User: The target is an HTH cro/C1-type domain-containing protein: MIISNLAVLLAERKLKVADLVRSTGINKSTLHKLYNDESVRIDFETIDKICIALDVEVGDLLIFKKNDNNQNDKD

The starting antibody Fv, with heavy (HC) and light (LC) chains each numbered sequentially, is: VH: QVQLVQSGAEVKKPGASVKVSCKASGYTSTIVYIHWVRQAPGQGLEWMGYIILHSGATKYNEKFKGKATMTSDTSASTAYMELSSLRSDDTAVYYCARPSDSDGALDYWGQGTTVTVSS VL: DIVMTQSPSTLSASVGDRVTITCKASQSVNKRLAWYQQKPGKAPKLLISDATSLQSGVPSRFSGSGSGTEFTLTISSLQPDDFATYFCQQVKYPSKTFGQGTKLEIK

This is the structural model for those sequences.
């Protein structure tokens, strides 16, 4: 399962989703979905813009977890 | 064009503190990283940490935690670095620098601020 | 903590020489490596980003190569203006570690 780490990256930087919207021009809805780990698809261009703005690698933004079912025991 | 202008040279006694400023201008990004880099006389470059101007968020090289405190004033587009409990081995040139918007390398540098600590 | 190690620490050379400076990373930094030139009393100047990308205004006699853990900076025909100290820096990890520097001196 791939999960988004965007919320952690923004918190470490004391940034809000709105700061990233202004910096990258990415659609607000797209970034909110990514922040809430609700995304099912993401463009390479979107990944690139976020990684540049936050000075991170793709693997810092998107994390693969092999045993995600243990994390979803409530709905 | 990006410009970084630092405060002037400082001479301090051991035990004092000093606050160096770095005024940034000409940037187009709304997320602005300012890095601090130290160079002791005759020595190499040491990365000290960064601050994000408008958020005030910082990351420190572990070596400088407790010695350096980075702050910012967003309305003045200015980053500050305060060095506390100065010792003679804190004598150095302190640079601020800004990474490029494309690859993160430091392509904009301030002129440097010389801090001299002597009894 | 990532360590960047340059070799040699000092290099003596003559105008017209081809010189090579090496930078080794303690772990892979992919191509996320920068090279800087610094002259006495001046701020460092970025020469090369992403291991191989020459910055605007930098003479074409400068080139960079490598990826992963080993990188080189090459000056194909040394000019008088090139006598300076050279630093590598990894920019993959937040610590942004510099190499210790290589002083290039006139022989």

Model: All structures and binding effects here are computed predictions, not measurements.

User: What does HC Ser102Asp do?

Model: Predicted binding is far weaker. This CDR-H3 serine only grazes target Ile52. A charge may be unwelcome beside that hydrophobic residue, but the mutant cannot be placed reliably, so the cause is uncertain.

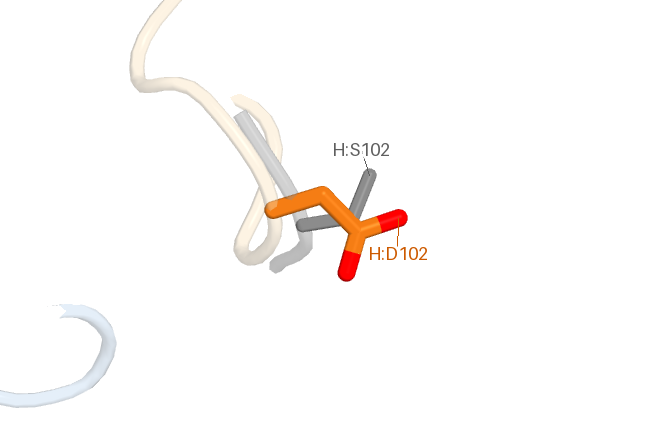
HC Ser102Asp overlaid on the baseline pose, old side chain gray and new orange, with no target residue (blue in other close-ups) near enough to draw. In every panel, a dashed line is a polar contact in that particular model; the text goes by what most predictions agree on, which may be fewer bonds.

User: And HC Ser55Trp + LC Arg32Asn?

Model: The pair ranks far worse, with no dependable pose. In CDR-H2, Ser55 hydrogen-bonds to the target's Arg13 backbone and rests against Lys14, while Arg32 in CDR-L1 forms a salt bridge with target Glu57. The added bulk, the lost charge or both could be responsible.

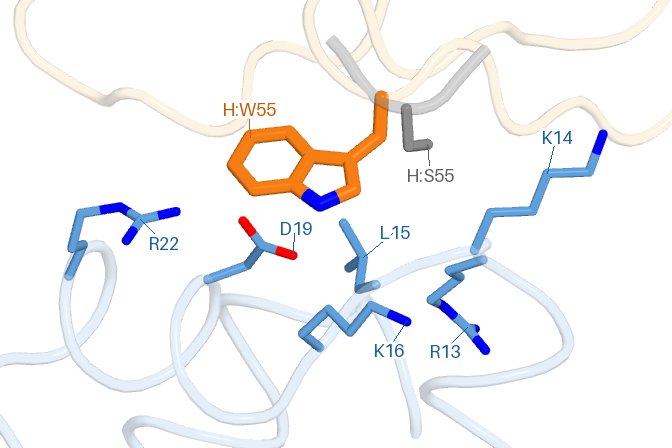
HC Ser55Trp overlaid on the baseline pose, near target Arg13, Lys14, Leu15 and Asp19.

User: What about HC Ser29Asp?

Model: The modelled interaction is essentially unchanged. The CDR-H1 serine just brushes target Ser23, and aspartate makes no lasting contact, so little seems at stake. The starting design remains the baseline.

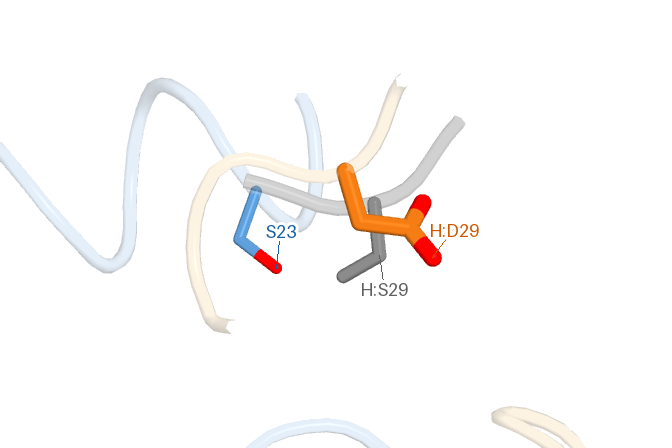
HC Ser29Asp beside target Ser23.

User: How does HC Asp103Thr fare?

Model: It ranks better and becomes the baseline. Neither residue at this CDR-H3 position holds a steady contact with the target, so the contacts do not explain the gain.

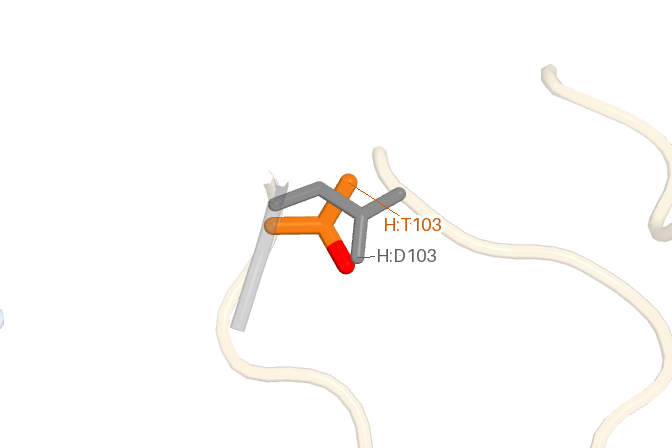
HC Asp103Thr, with no target residue close enough to show.

User: What happens with HC Ser55Tyr?

Model: The modelled interaction gets weaker. Tyrosine reaches target Leu15 and Asp19, hydrogen-bonding to the latter, but gives up serine's bond to the Arg13 backbone. HC Thr30 also loses its bond to the target's Ser23 backbone, and HC Ala57 its contact with target Lys14. The ring seems to disrupt more than it adds.

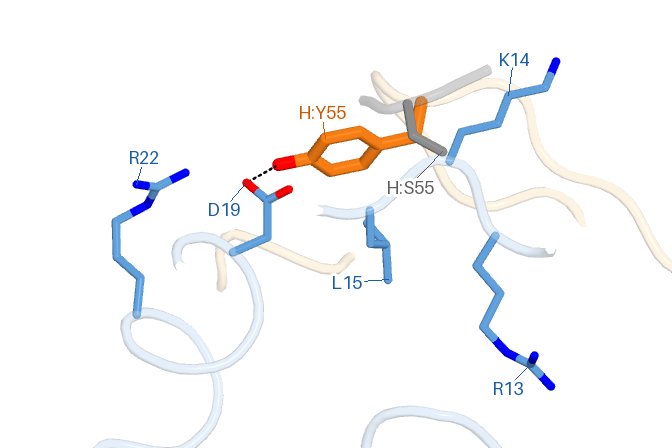
HC Ser55Tyr among target Arg13, Lys14, Leu15 and Asp19.

User: And HC Tyr33Trp + LC Arg32Lys?

Model: This mutant ranks about the same and is not kept. In CDR-H1, Tyr33 hydrogen-bonds to the backbone of target Ala53 and Leu54, whereas tryptophan lies against target Arg13, Leu54 and Asp55. The shorter LC lysine hardly reaches target Glu57, losing the salt bridge. New packing may offset the lost polar contacts.

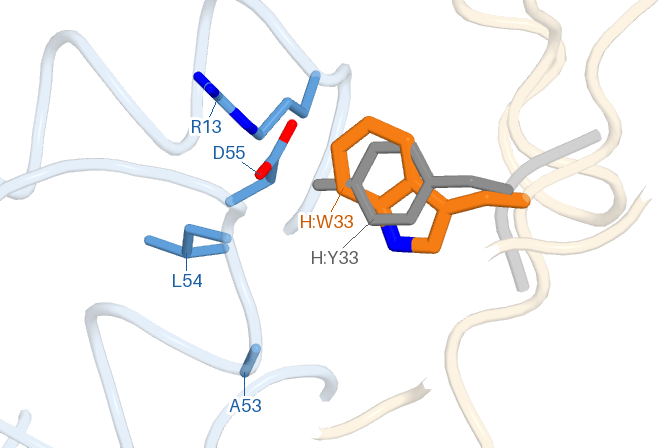
HC Tyr33Trp with target Arg13, Ala53, Leu54 and Asp55.

User: What does HC Ser55Leu do?

Model: By the model, it is much less likely to bind, and no trustworthy pose emerges. Leucine is larger than serine and has no hydroxyl to offer the target's Arg13 backbone. Together with the tyrosine result, this suggests a site suited to a small polar residue.

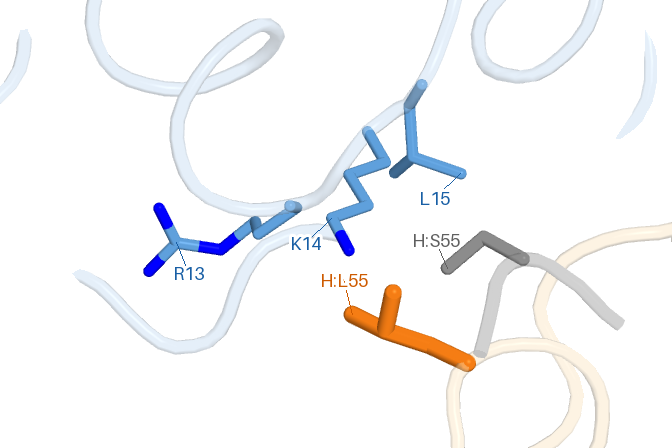
HC Ser55Leu near target Arg13, Lys14 and Leu15.

User: How about HC Asp101Arg + LC Arg32Leu?

Model: These mutations are expected to reduce affinity sharply. Asp101 in CDR-H3 only skims target Ile52, and its replacement reverses a charge. Leucine cannot keep the LC salt bridge to target Glu57. The mutant's placement is uncertain, and neither mutation can be blamed alone.

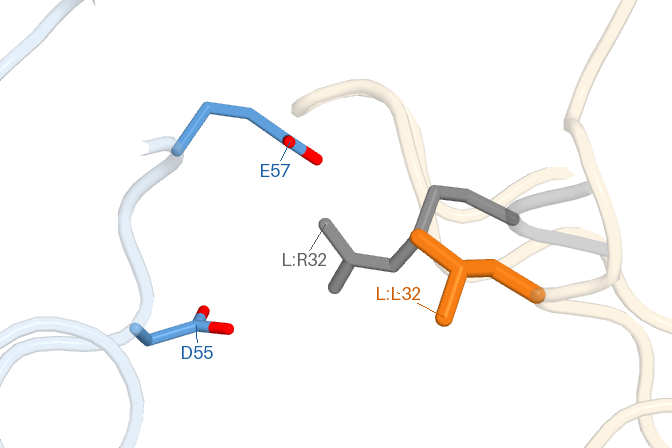
LC Arg32Leu near target Asp55 and Glu57.

User: And HC Tyr33Arg + HC His54Met?

Model: Predicted binding is stronger, and both mutations join the baseline. Where tyrosine bonds to the backbone of target Ala53 and Leu54, arginine bonds to that of Ile52 and Ala53 and leans on Asp55. A positive side chain plausibly suits this helix end and the acidic loop after it. In CDR-H2, methionine replaces a histidine with no stable contact and settles against target Leu15 and Asp19. Either mutation, or both, could supply the gain.

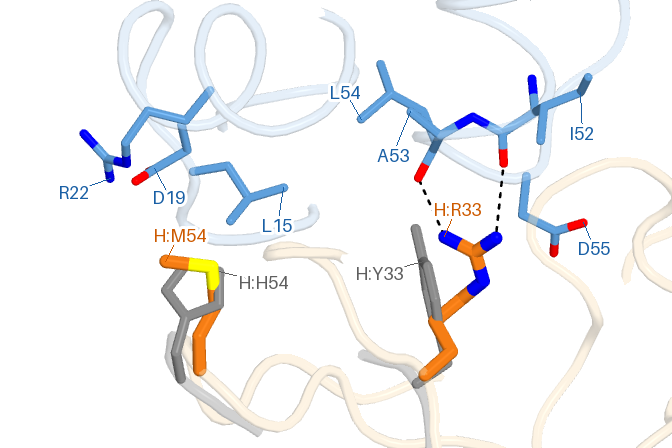
HC Tyr33Arg + HC His54Met with target Leu15, Asp19, Ile52, Ala53 and Asp55.

User: What comes of HC Ile52Glu?

Model: It ranks worse. This CDR-H2 isoleucine sits against target Arg13, and glutamate adds a salt bridge there, but the pose shifts. HC Lys59 gains bonds to target Asp55, and LC Arg32 meets target Ile52. Meanwhile, HC Arg33 loses its packing against target Asp55, and HC Met54 leaves target Leu15 and Asp19. The lost packing apparently outweighs the new charge pairs.

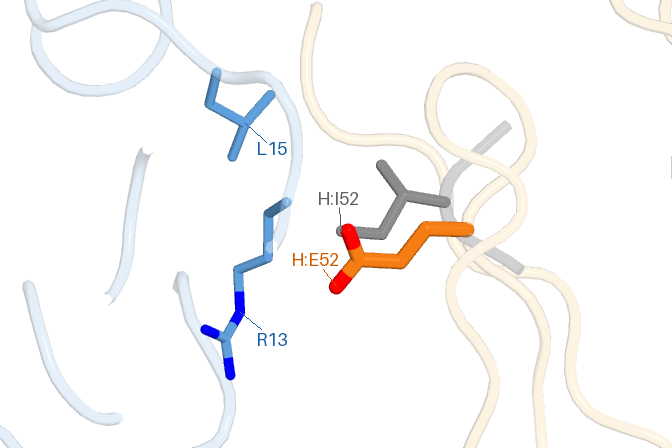
HC Ile52Glu beside target Arg13 and Leu15.

User: What about HC Ile52Glu + HC Met54Arg?

Model: Predicted binding is weaker here too. Glutamate pairs with target Arg13, while arginine trades methionine's packing for a salt bridge to target Asp19 and contact with Lys14. HC Thr30 gains a bond to target Asp19, but HC Ser55 loses its backbone bond to target Arg13, and HC Ala57 loses contact with that residue. Extra salt bridges seem a poor exchange for the loop's original fit.

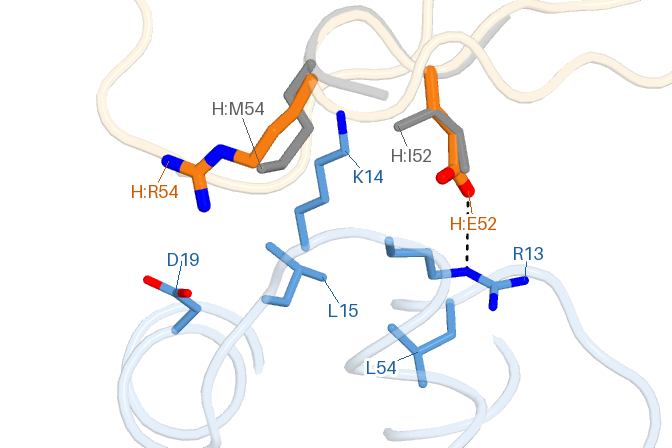
HC Ile52Glu + HC Met54Arg, with the baseline overlaid on the new pose, near target Arg13, Lys14 and Asp19.

User: And HC Thr30Glu?

Model: Expected affinity hardly moves, so threonine stays. In this baseline the CDR-H1 threonine lightly touches target Asp19, Arg22 and Ser23. Glutamate lies along Arg22 without forming a salt bridge.

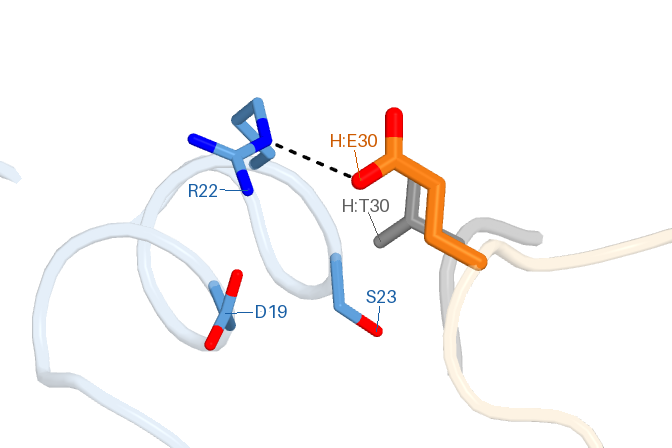
HC Thr30Glu with target Asp19, Arg22 and Ser23.

User: What does HC Gly104Lys do?

Model: The modelled interaction gets much stronger, making this the new baseline. Glycine in CDR-H3 has no consistent target contact. Lysine packs against target Ile52 and Asp55, forms salt bridges with Asp55 and Glu57, and hydrogen-bonds to the Val56 backbone. Its long stem and charged tip appear well matched to a hydrophobic residue beside an acidic loop. LC Arg32 also gains packing against target Glu57.

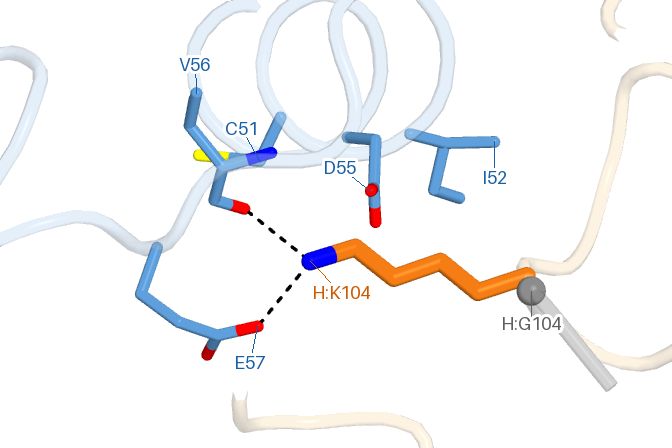
HC Gly104Lys with target Ile52, Asp55, Val56 and Glu57.

User: How does HC Thr30Gln + HC Tyr50Arg fare?

Model: The model finds it less likely to bind. Thr30 now bonds to the backbone of target Asp19 and Ser23 and rests on Arg22, whereas glutamine merely brushes Ser23. Tyr50 in CDR-H2 packs against and hydrogen-bonds to target Asp55, while arginine puts a positive charge near target Arg13. Both changes look costly, although a similar repulsion between HC Lys59 and target Arg13 disappears.

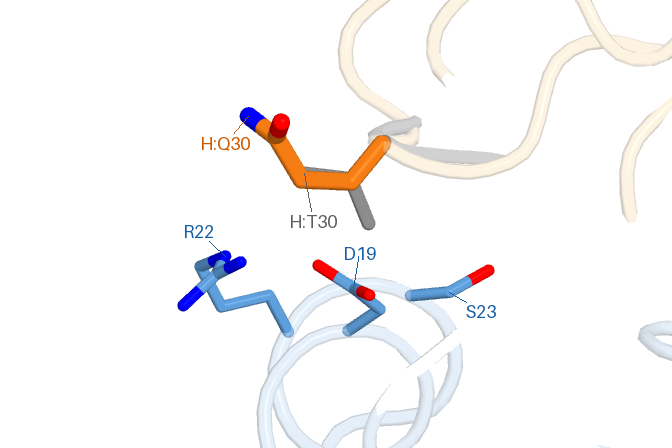
HC Thr30Gln near target Asp19, Arg22 and Ser23.

User: And HC Met54Gln?

Model: It ranks about level with the baseline, which keeps methionine. Glutamine loses the packing against target Leu15 and Asp19, so that contact seems to contribute little in this design.

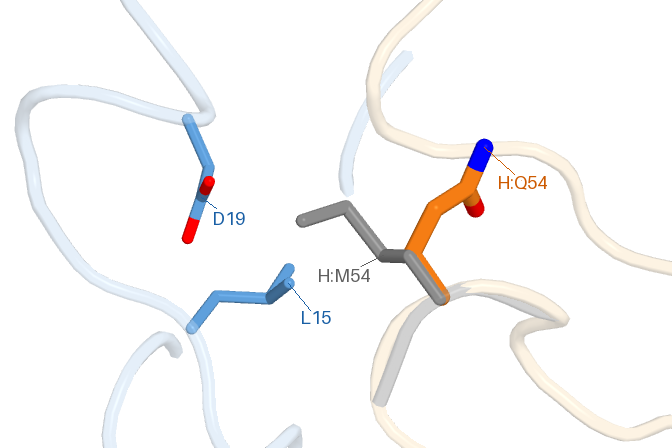
HC Met54Gln beside target Leu15 and Asp19.

User: What about HC Thr103Phe + HC Lys104Val?

Model: The pair is expected to reduce affinity. Phenylalanine, like threonine, only grazes target Ile52. Valine scarcely reaches target Ile52 and Asp55, giving up lysine's salt bridges and backbone bond, and HC Tyr50 also loses its hold on target Asp55. Removing lysine is the likelier cause, though it is not isolated here.

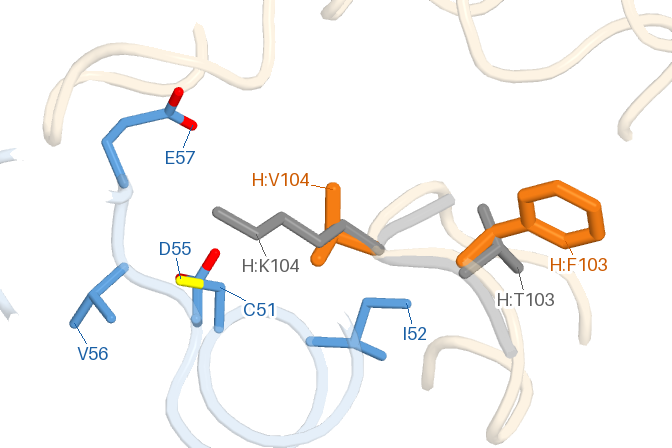
HC Thr103Phe + HC Lys104Val with target Ile52, Asp55 and Glu57.

User: What happens with HC Lys59Trp + HC Lys104Glu?

Model: Predicted binding is far weaker, and the complex has no reliable arrangement. Tryptophan removes a CDR-H2 positive charge near target Arg13 but adds bulk. Glutamate would face target Asp55 and Glu57, plausibly turning attraction into repulsion. The two effects cannot be separated.

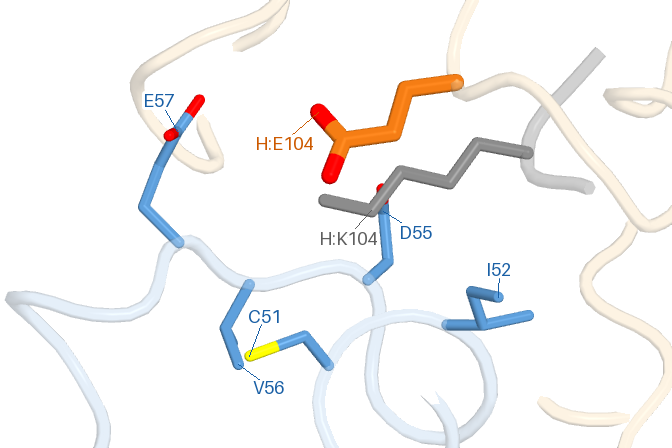
HC Lys104Glu near target Ile52, Asp55 and Glu57.

User: And HC Arg33Phe + HC Lys104Arg?

Model: This mutant ranks worse. Phenylalanine lies against target Leu54 and Asp55 but cannot make the backbone bonds to Ile52 and Ala53. Arginine at HC 104 keeps lysine's salt bridges and backbone bond, yet loses the packing against target Ile52 and Asp55. HC Tyr50 parts from target Asp55 too. Preserving the salt bridges is apparently not enough.

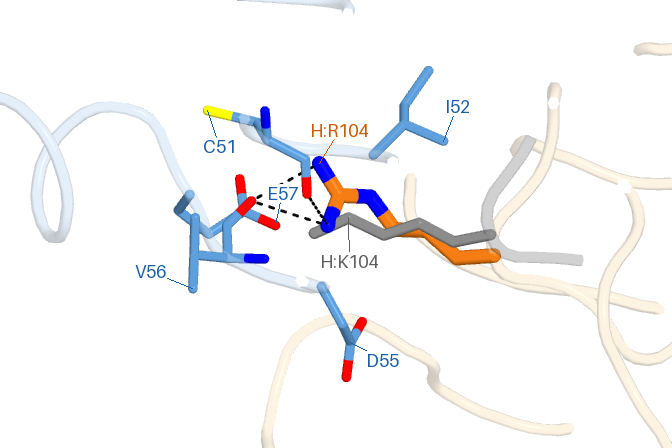
HC Lys104Arg with target Ile52, Asp55, Val56 and Glu57.

User: Which design is best overall?

Model: The one carrying HC Tyr33Arg + HC His54Met + HC Asp103Thr + HC Gly104Lys, which ranks far better than the start and has a confidently predicted interface: VH: QVQLVQSGAEVKKPGASVKVSCKASGYTSTIVRIHWVRQAPGQGLEWMGYIILMSGATKYNEKFKGKATMTSDTSASTAYMELSSLRSDDTAVYYCARPSDSTKALDYWGQGTTVTVSS VL: DIVMTQSPSTLSASVGDRVTITCKASQSVNKRLAWYQQKPGKAPKLLISDATSLQSGVPSRFSGSGSGTEFTLTISSLQPDDFATYFCQQVKYPSKTFGQGTKLEIK

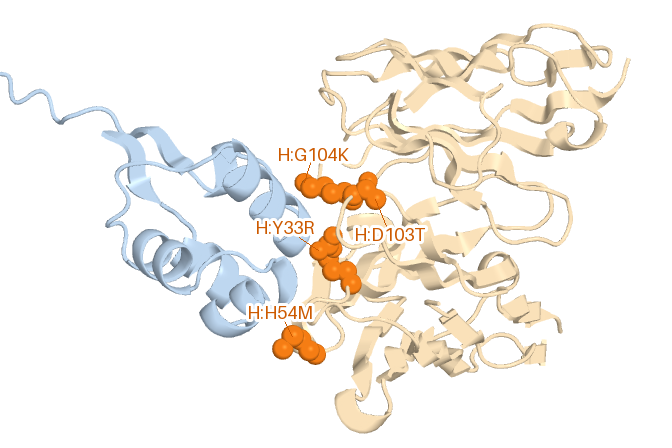
The whole final complex, target pale blue and binder pale orange, with side chains that differ from the start as orange spheres.

User: What does this target want from a binder?

Model: The predictions favor positive side chains around the target's Asp55 and Glu57. HC Lys104 is the clearest case, joined in the model by LC Arg32 and LC Lys96. Hydrogen-bond donors complete that patch, with HC Arg33 reaching the backbone of target Ile52 and Ala53, and HC Tyr50 reaching target Asp55.

Along target Arg13 to Leu15, they favor a small polar residue at HC 55 and nonpolar packing from HC Ile52. HC Thr30 and HC Ile31 hold the neighboring target helix through backbone bonds and packing. Threonine is preferred to aspartate at HC 103, for unclear reasons, while HC 29 and HC 54 tolerate the single changes tried.

The predictions argue against bulk at HC 55, acidic residues at HC 52 or HC 102, stripping positive charge from around the target's acidic loop, and adding salt bridges at the expense of existing packing and backbone bonds.